# Mutating a minibinder against a bacterial YkoF domain protein

Target, a putative thiamin/hydroxymethyl pyrimidine-binding YkoF domain protein: MNVQAQISIYPLKVDSLSEPIEQFCGVLETHGLEVQTRQMCSYLCGESDIVFKALKEAFDLVSGKYGVVMDLKISNACPAESH

Starting binder, 94 residues: SNSGRSREYRERLRVLLKELKEAVDKGDFERGMRVGKEIVEIVKELAEVEGSEDVLEYADSLQTLLNLAIRTSSEKMKEAYLEAMINVVKDLLN

Here is the predicted structure of the unmutated complex.
């Protein structure tokens, strides 16, 4: 099942927001996901099993180093052509 | 003019950032949330004046953190969410 995800990561008690966010997105990309980075959020689309696995691994990496809030919106209402 | 308004809003945000930090440092989270609400409103107006989707994304993030701070009954978590707002505003102003 294909899903779209909007992800915002808010690192807590950090000197710079960019490093935790780059590490998070880096893990997502290692799962073959194309991450479209915006100013305060990232977008991706993919098969749901892959997306949830990648999100868990990225969250586990960053949460092991920082306190974080992950704000996540996921939808299966993607425009998709029937095959 | 819009450039003058943008500068005024950014200067106001610097004042509010100092007030938010002071409120959090004193553990005055009710005042921190009131200041946080004003920050969200100013950043939304700044986004409109600058015609900037990037600034609007800052406003959305700040609103999310403010809502989390309001909803939790944990003072430790209120502090954490308000501190995250401080960092987001600092990034916006940088």
């Amino acid at each position: 099942m294909n899903v779209q995800a909007q992800i915002s990561i808010y690192p807590l008690k950090v000197d710079s927001l960019s490093e935790p966010i780059e590490q998070f997105c880096g893990v997502l990309e290692t799962h073959g996901l194309e991450v479209q980075t915006r100013q305060m959020c990232s977008y991706l689309c993919g098969e749901s099993d892959i997306v949830f696995k990648a999100l868990k691994e990225a969250f586990d990496l960053v949460s092991g180093k920082y306190g974080v809030v992950m704000d996540l919106k996921i939808s299966n209402a993607c425009p998709a052509e029937s095959h | 003019s819009n450039s003058g308004r943008s500068r005024e809003y950014r200067e106001r945000l610097r004042v509010l950032l100092k007030e938010l930090k002071e409120a959090v440092d004193k553990g005055d989270f009710e005042r921190g949330m009131r200041v946080g609400k004003e920050i969200v409103e100013i950043v939304k107006e700044l986004a409109e004046v600058e015609g900037s989707e990037d600034v609007l994304e800052y406003a959305d993030s700040l609103q999310t953190l403010l809502n989390l701070a309001i909803r939790t009954s944990s003072e430790k978590m209120k502090e954490a969410y308000l501190e995250a707002m401080i960092n987001v505003v600092k990034d916006l102003l940088n």

The site on the target combines strand residues Y10 and V69, a stretch running from P11 to L17, and a loop carrying R38, Q39 and M40. Helix 3 of the binder meets that loop through E53, D54, E57 and Y58, and meets target Y10 through S61 and L65. On helix 4, binder Y81, V88 and D91 rest against target V69, M40 and L17, respectively.

All structures and binding effects here are computed, not measured. Each candidate is built on and compared with the current lead, the best design so far.

## Helix 3 over target Y10 and M40

Candidate 1 carries Y58F and S61L. In the starting binder, Y58 hydrogen-bonds to target Q39 and lies against Q39 and M40, while S61 hydrogen-bonds to target Y10 and touches Y10 and M40. Together, the mutations greatly increase predicted affinity, and this becomes the current lead.

Both hydrogen bonds go, but F58 still covers target Q39 and M40, and L61 leans on target Y10. Binder E57 gains a hydrogen bond to target Y43, T64 reaches target D71, and L65 moves from target Y10 to V69. A less polar surface may suit the target's methionine and aromatic ring, though neither mutation can be credited alone.

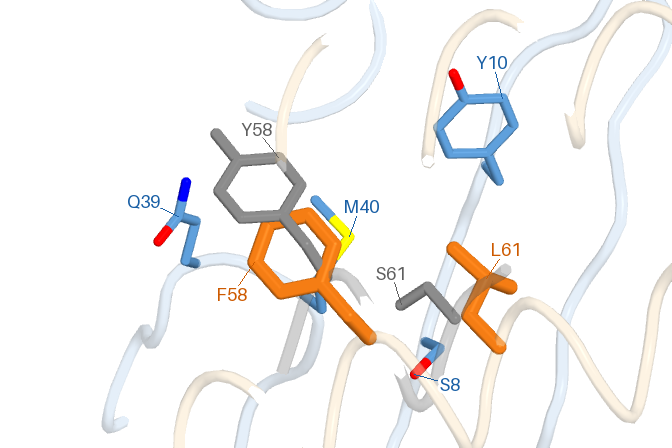
Y58F and S61L beside target Y10, Q39 and M40, with old side chains gray, new ones orange and target residues blue. Dashes in these pictures mark polar contacts in a single prediction; a bond that most other predictions lack is treated as absent in the text.

Candidate 2 combines L61S with L68D, replacing leucines that touch target Y10 and V69, respectively. The predicted binding verdict is unfavorable, and the lead stands.

The binder shifts, and S61 recovers its hydrogen bond to target Y10, but D68 finds no lasting partner. Trading a hydrophobic contact with valine for an unpaired carboxylate is a plausible cost.

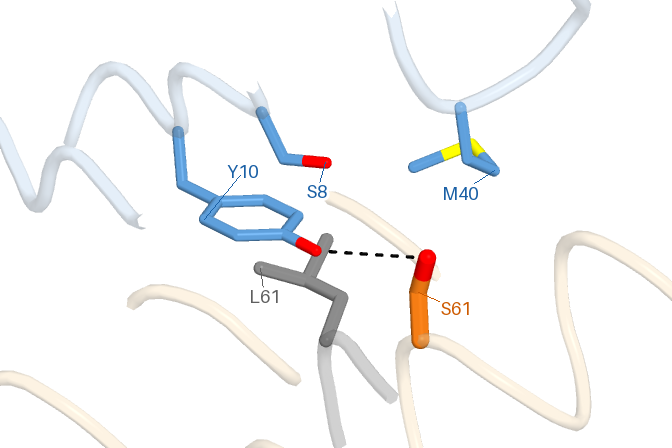
L61S beside target S8, Y10 and M40.

## Helices 3 and 4 around target Y10

Candidate 3 pairs F58Y with N87S. Binder F58 lies against target Q39 and M40, while N87 only grazes target Y10. The variant is expected to roughly equal the current lead in binding, and is not kept.

In a different pose, S87 hydrogen-bonds to the backbone of target P11, K13 and V14, while Y58 has no consistent contact. A gain on one helix may offset a loss on the other.

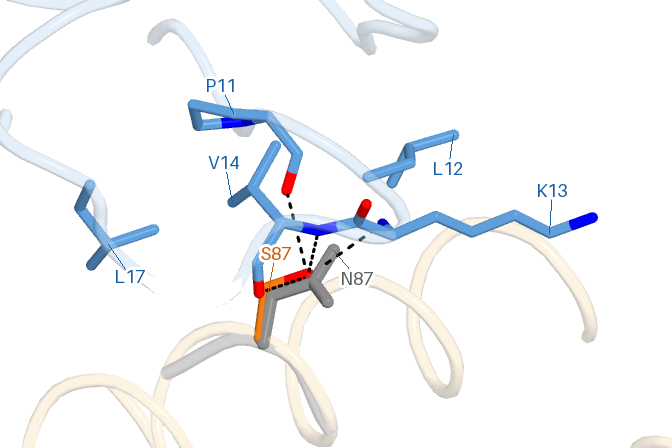
N87S near target P11, K13 and V14, with the old binder laid onto the new pose.

Candidate 4 introduces E79I and V88E. Binder E79 brushes target K13, and V88 sits against target Y10. The computed outcome for target engagement is a large loss.

The variant cannot be placed reliably, so its contacts are unknown. Burying a charge at position 88, beside an aromatic ring, is a likely penalty, although removing an acid near target K13 could contribute.

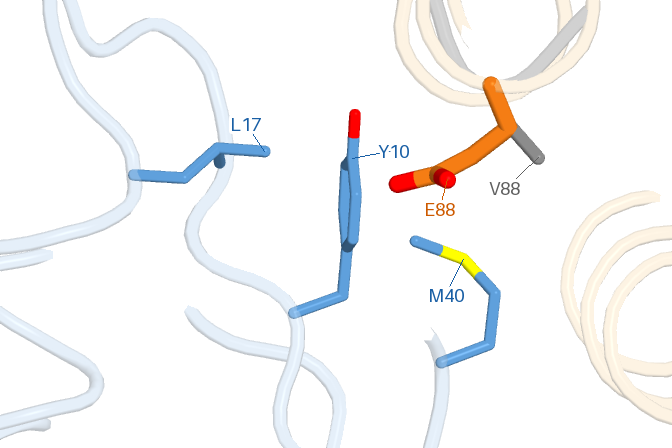
V88E near target Y10, L17 and M40, with the variant laid onto the lead's pose.

Candidate 5 makes L61I and L65E, at leucines that contact target Y10 and V69, respectively. These changes sharply decrease the binder's predicted affinity.

No dependable model of the complex emerges. Glutamate is probably a poor neighbor for target V69, and β-branched isoleucine may fit the helix less well than leucine.

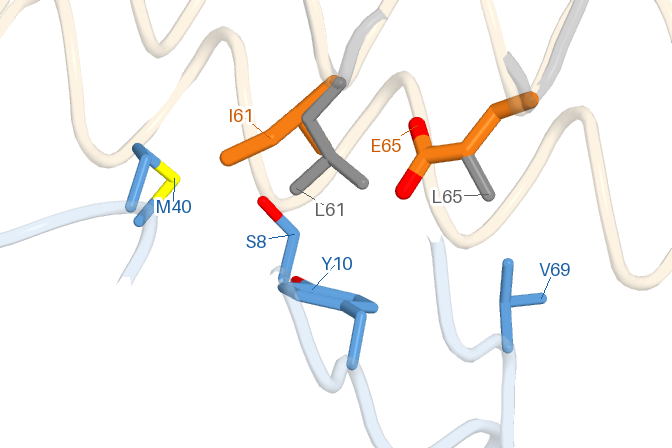
L61I and L65E near target Y10, M40 and V69, superposed on the lead's pose.

## The edge by target R38

Candidate 6 carries E53R and D54E. Binder E53 skims target R38 and Y43, and D54 forms a salt bridge with target R38. For this pair, the modelled verdict is about neutral, so the lead is unchanged.

R53 hydrogen-bonds to target Y43, while E54 gives up the salt bridge and hardly reaches target R38 or Q39. Either the effects cancel or this edge contributes little.

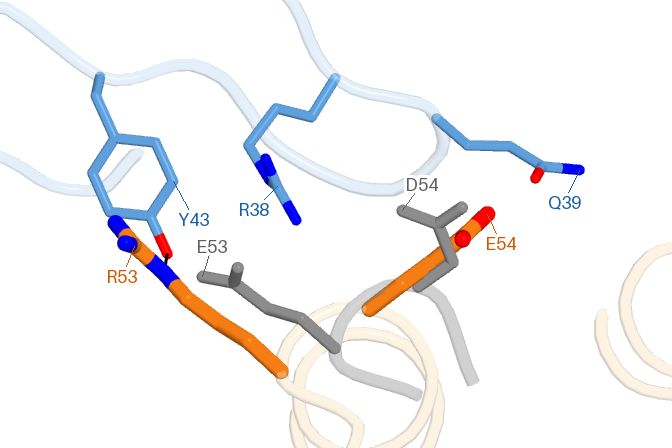
E53R and D54E beside target R38, Q39 and Y43.

## The nonpolar center and its flanking salt bridges

Candidate 7 combines E83Y and A84W. Binder E83 pairs with the charge of target K13, and A84 sits against target Y10. Given these mutations, the variant is expected to fall far short of the current lead.

Its position on the target is uncertain. Tryptophan may be too large for a space that held a methyl group, and tyrosine cannot replace the salt bridge.

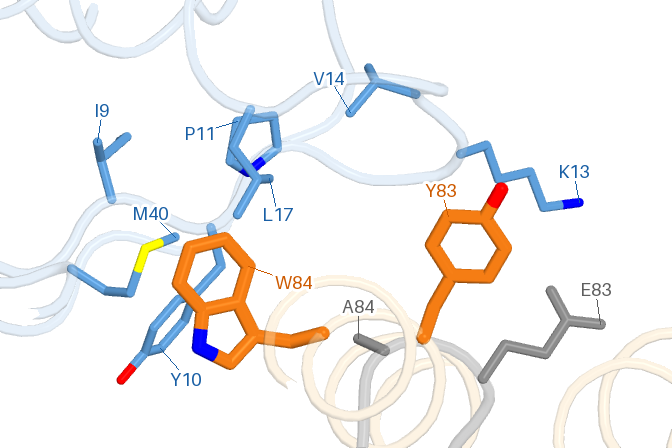
A84W and E83Y with target Y10, P11, K13 and nearby residues.

Candidate 8 introduces D60H and A84M. Binder D60 makes a salt bridge with target K73, and A84 contacts target Y10. The predicted result is a severe loss of engagement.

There is no trustworthy pose to inspect. Both candidates that enlarge A84 fare badly, which suggests limited room, but each also removes a salt bridge, so the causes remain entangled.

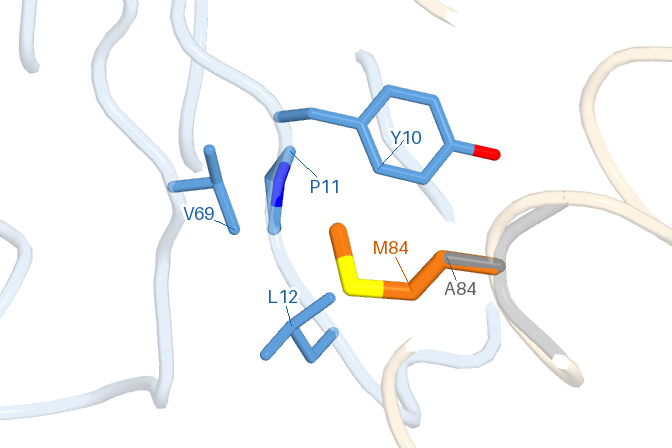
A84M near target Y10, P11, L12 and V69, overlaid on the lead's pose.

Candidate 9 pairs E57T with V88Q. Binder E57 forms a salt bridge with target R38, touches C41 and hydrogen-bonds to Y43, while binder V88 meets target Y10. The mutations greatly reduce computed affinity.

The binding mode is unresolved. Threonine lacks the reach and charge of glutamate, and glutamine puts a polar amide at a nonpolar contact, so either could be responsible.

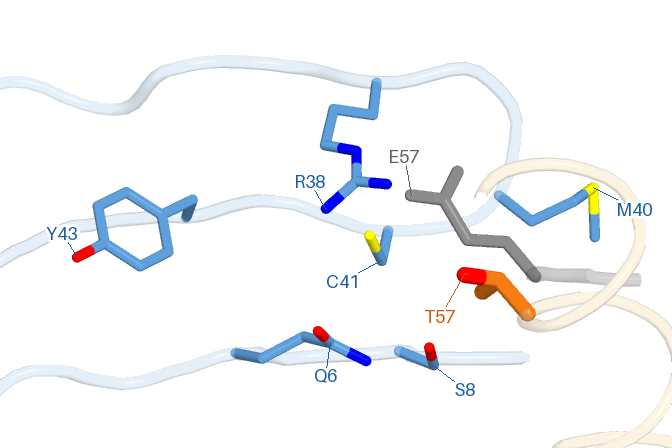
E57T with target R38, M40, C41 and Y43.

Candidate 10 makes F58V and E83Y. Binder F58 covers target Q39 and M40, and E83 bridges to target K13. The predicted verdict on binding is strongly unfavorable.

No new contacts can be assigned with confidence. Valine probably cannot span the surface that the ring covered, and a second poor result involving E83Y hints that its salt bridge matters.

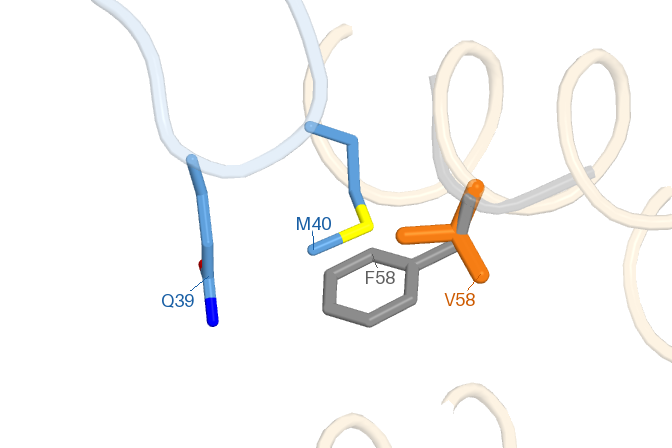
F58V beside target Q39 and M40, with the variant placed on the lead's pose.

Candidate 11 carries L61I and V88M, at two binder positions that touch target Y10. This variant is expected to bind far more weakly than the current lead.

It too lacks a reliable pose. Both replacements are hydrophobic, so the trouble may be shape, whether from altered branching at 61 or added length at 88.

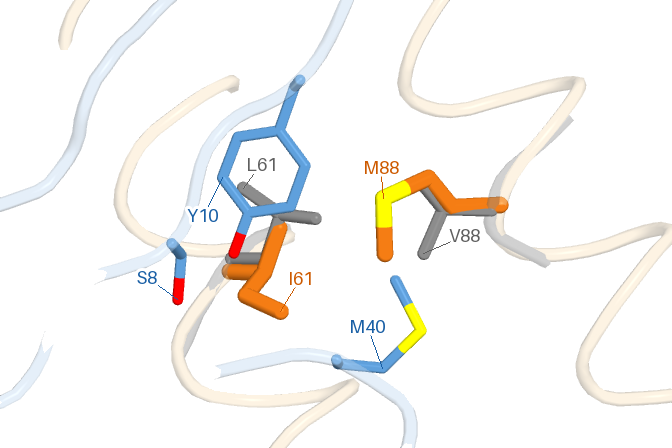
L61I and V88M with target S8, Y10 and M40.

Candidate 12 combines F58Y and V88Y. In the lead, F58 rests on target Q39 and M40, and V88 on target Y10. The modelled outcome is a large loss of engagement.

Y58 regains the hydrogen bond to target Q39. Y88 touches target Y10, L17 and M40 and hydrogen-bonds to the P11 backbone. Meanwhile, binder E57 trades target C41 and Y43 for backbone bonds to Q39 and M40, and binder T64 leaves target D71. These contacts do not explain so large a drop, and a busier interface need not be a better one.

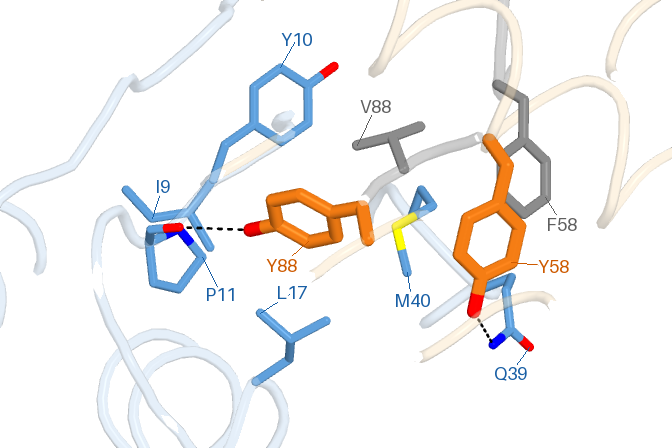
V88Y and F58Y among target Y10, P11, L17, Q39 and M40.

## The target's two loops

Candidate 13 joins L61S and N87S. Binder L61 leans on target Y10, which N87 only just reaches. The pair increases predicted affinity and becomes the current lead, with F58 retained.

The pose shifts. S61 hydrogen-bonds to target Y10 and touches M40, and S87 bonds to the backbone of target P11 and K13. Binder D54 and E57 move onto target Q39, with D54 losing its salt bridge and E57 leaving target C41 and Y43. Short hydroxyl side chains may allow a close approach while satisfying polar groups. Each serine mutation appears in an earlier candidate without a gain, alongside L68D or F58Y, so those partners may mask a benefit, or the serines may work together.

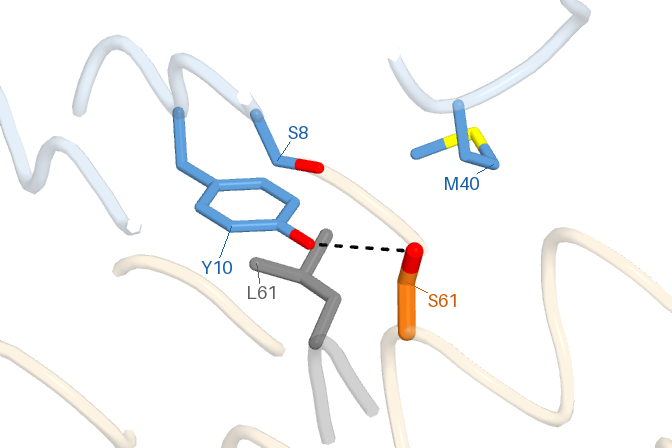
L61S with target S8, Y10 and M40.

Candidate 14 introduces E57Y and N94T. Binder E57 now bridges to target R38 and hydrogen-bonds to the backbone of Q39 and M40, while the binder's terminal N94 bonds to the backbone of target D15. The computed binding verdict is heavily unfavorable.

In a shifted pose, Y57 lies against target C41 and hydrogen-bonds to Y43, and T94 makes no stable contact. Binder E53 and D54 take up target R38, but binder D60 nears the like charge of target D71, and helix 4 loses contacts with target Y10 and L12. Losing the glutamate anchor probably contributes to this rearrangement.

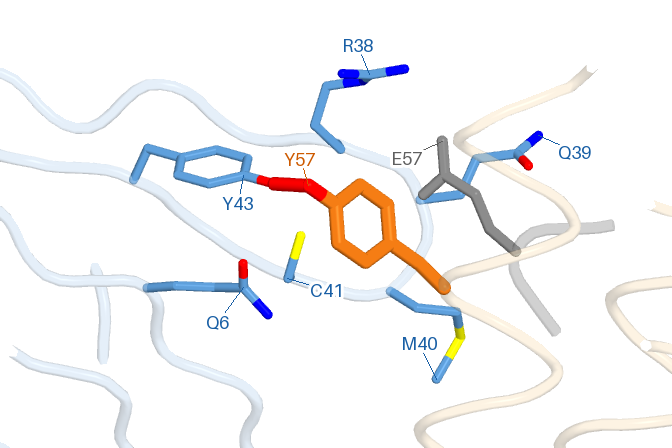
E57Y near target R38, Q39, M40, C41 and Y43.

Candidate 15 makes S61G and N94R. Binder S61 hydrogen-bonds to target Y10 and touches M40, and binder N94 holds the backbone of target D15. The variant is expected to fall short of the current lead.

G61 scarcely meets either partner, R94 rests on target S16 without the backbone bond, and binder E57 loses its bond to target M40. Glycine removes the hydroxyl and tends to loosen helices, which may account for part of the decline.

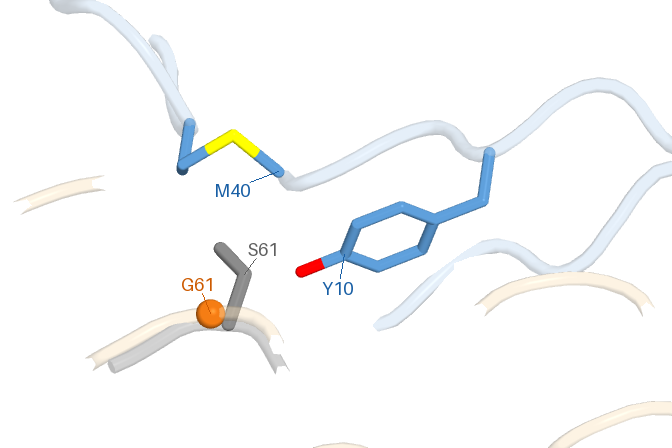
S61G beside target Y10 and M40.

Candidate 16 carries E57R and S87Q. Binder E57 grips target R38 and the adjacent backbone, and S87 bonds to the backbone of target P11 and K13. The predicted outcome for engagement is a large loss.

The binder shifts, and R57 hydrogen-bonds to target Y43 but sits close to the positive charge of target R38. Q87 merely brushes target V14, and binder A84 and V88 lose target Y10. Charge repulsion and weakened holds on both loops are the likely causes.

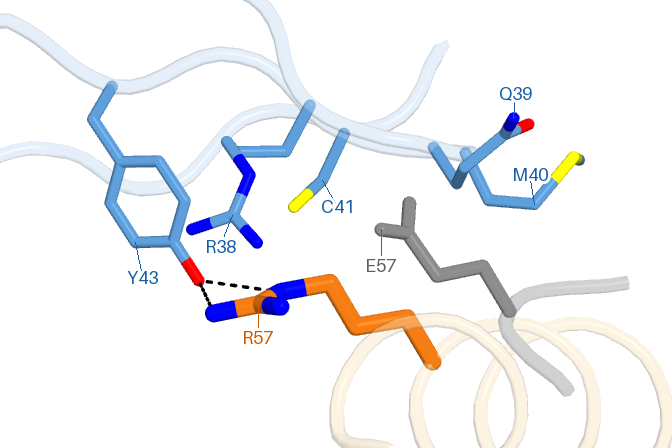
E57R near target R38, Q39, M40, C41 and Y43.

## The whole interface

The best design is candidate 13: SNSGRSREYRERLRVLLKELKEAVDKGDFERGMRVGKEIVEIVKELAEVEGSEDVLEFADSLQTLLNLAIRTSSEKMKEAYLEAMISVVKDLLN

It differs from the start by Y58F and N87S, since position 61 returns to serine. It is predicted to bind far better than the starting design, with a confidently modelled interface.

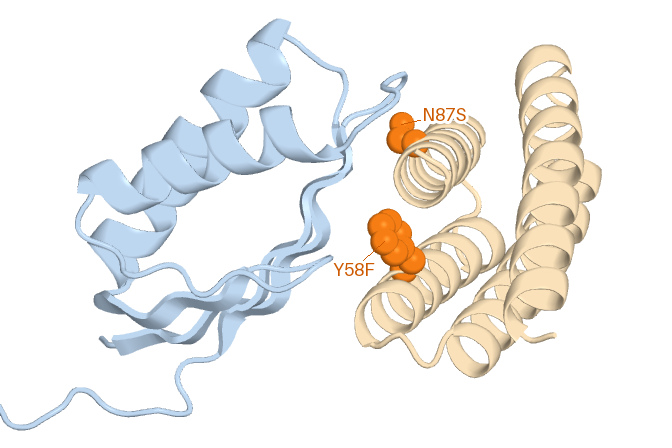
The final complex, with the target pale blue, the binder pale orange and side chains that differ from the start as orange spheres.

The predictions favor a closely fitted center over target Y10 and M40, with polar anchors on both loops. Because the mutations come in pairs, individual preferences are inferences. In the binder's center, the favored residues are phenylalanine at 58, leucine at 65, and compact alanine and valine at 84 and 88. Position 61 accommodates leucine or serine, with serine in the best combination.

For anchors, the predictions favor glutamate at binder position 57, engaging target R38 and the Q39 and M40 backbone, and serine at 87, reaching the backbone of target P11 and K13. Binder E83 pairs with target K13, while binder K90, D91 and N94 extend the interface along target D15 to L17. Binder positions 53 and 54 appear more tolerant.

The changes to avoid, by these predictions, are replacing binder E57 or E83, placing acids at 65, 68 or 88, enlarging 84 or 88, shrinking 58 to valine, and putting isoleucine or glycine at 61.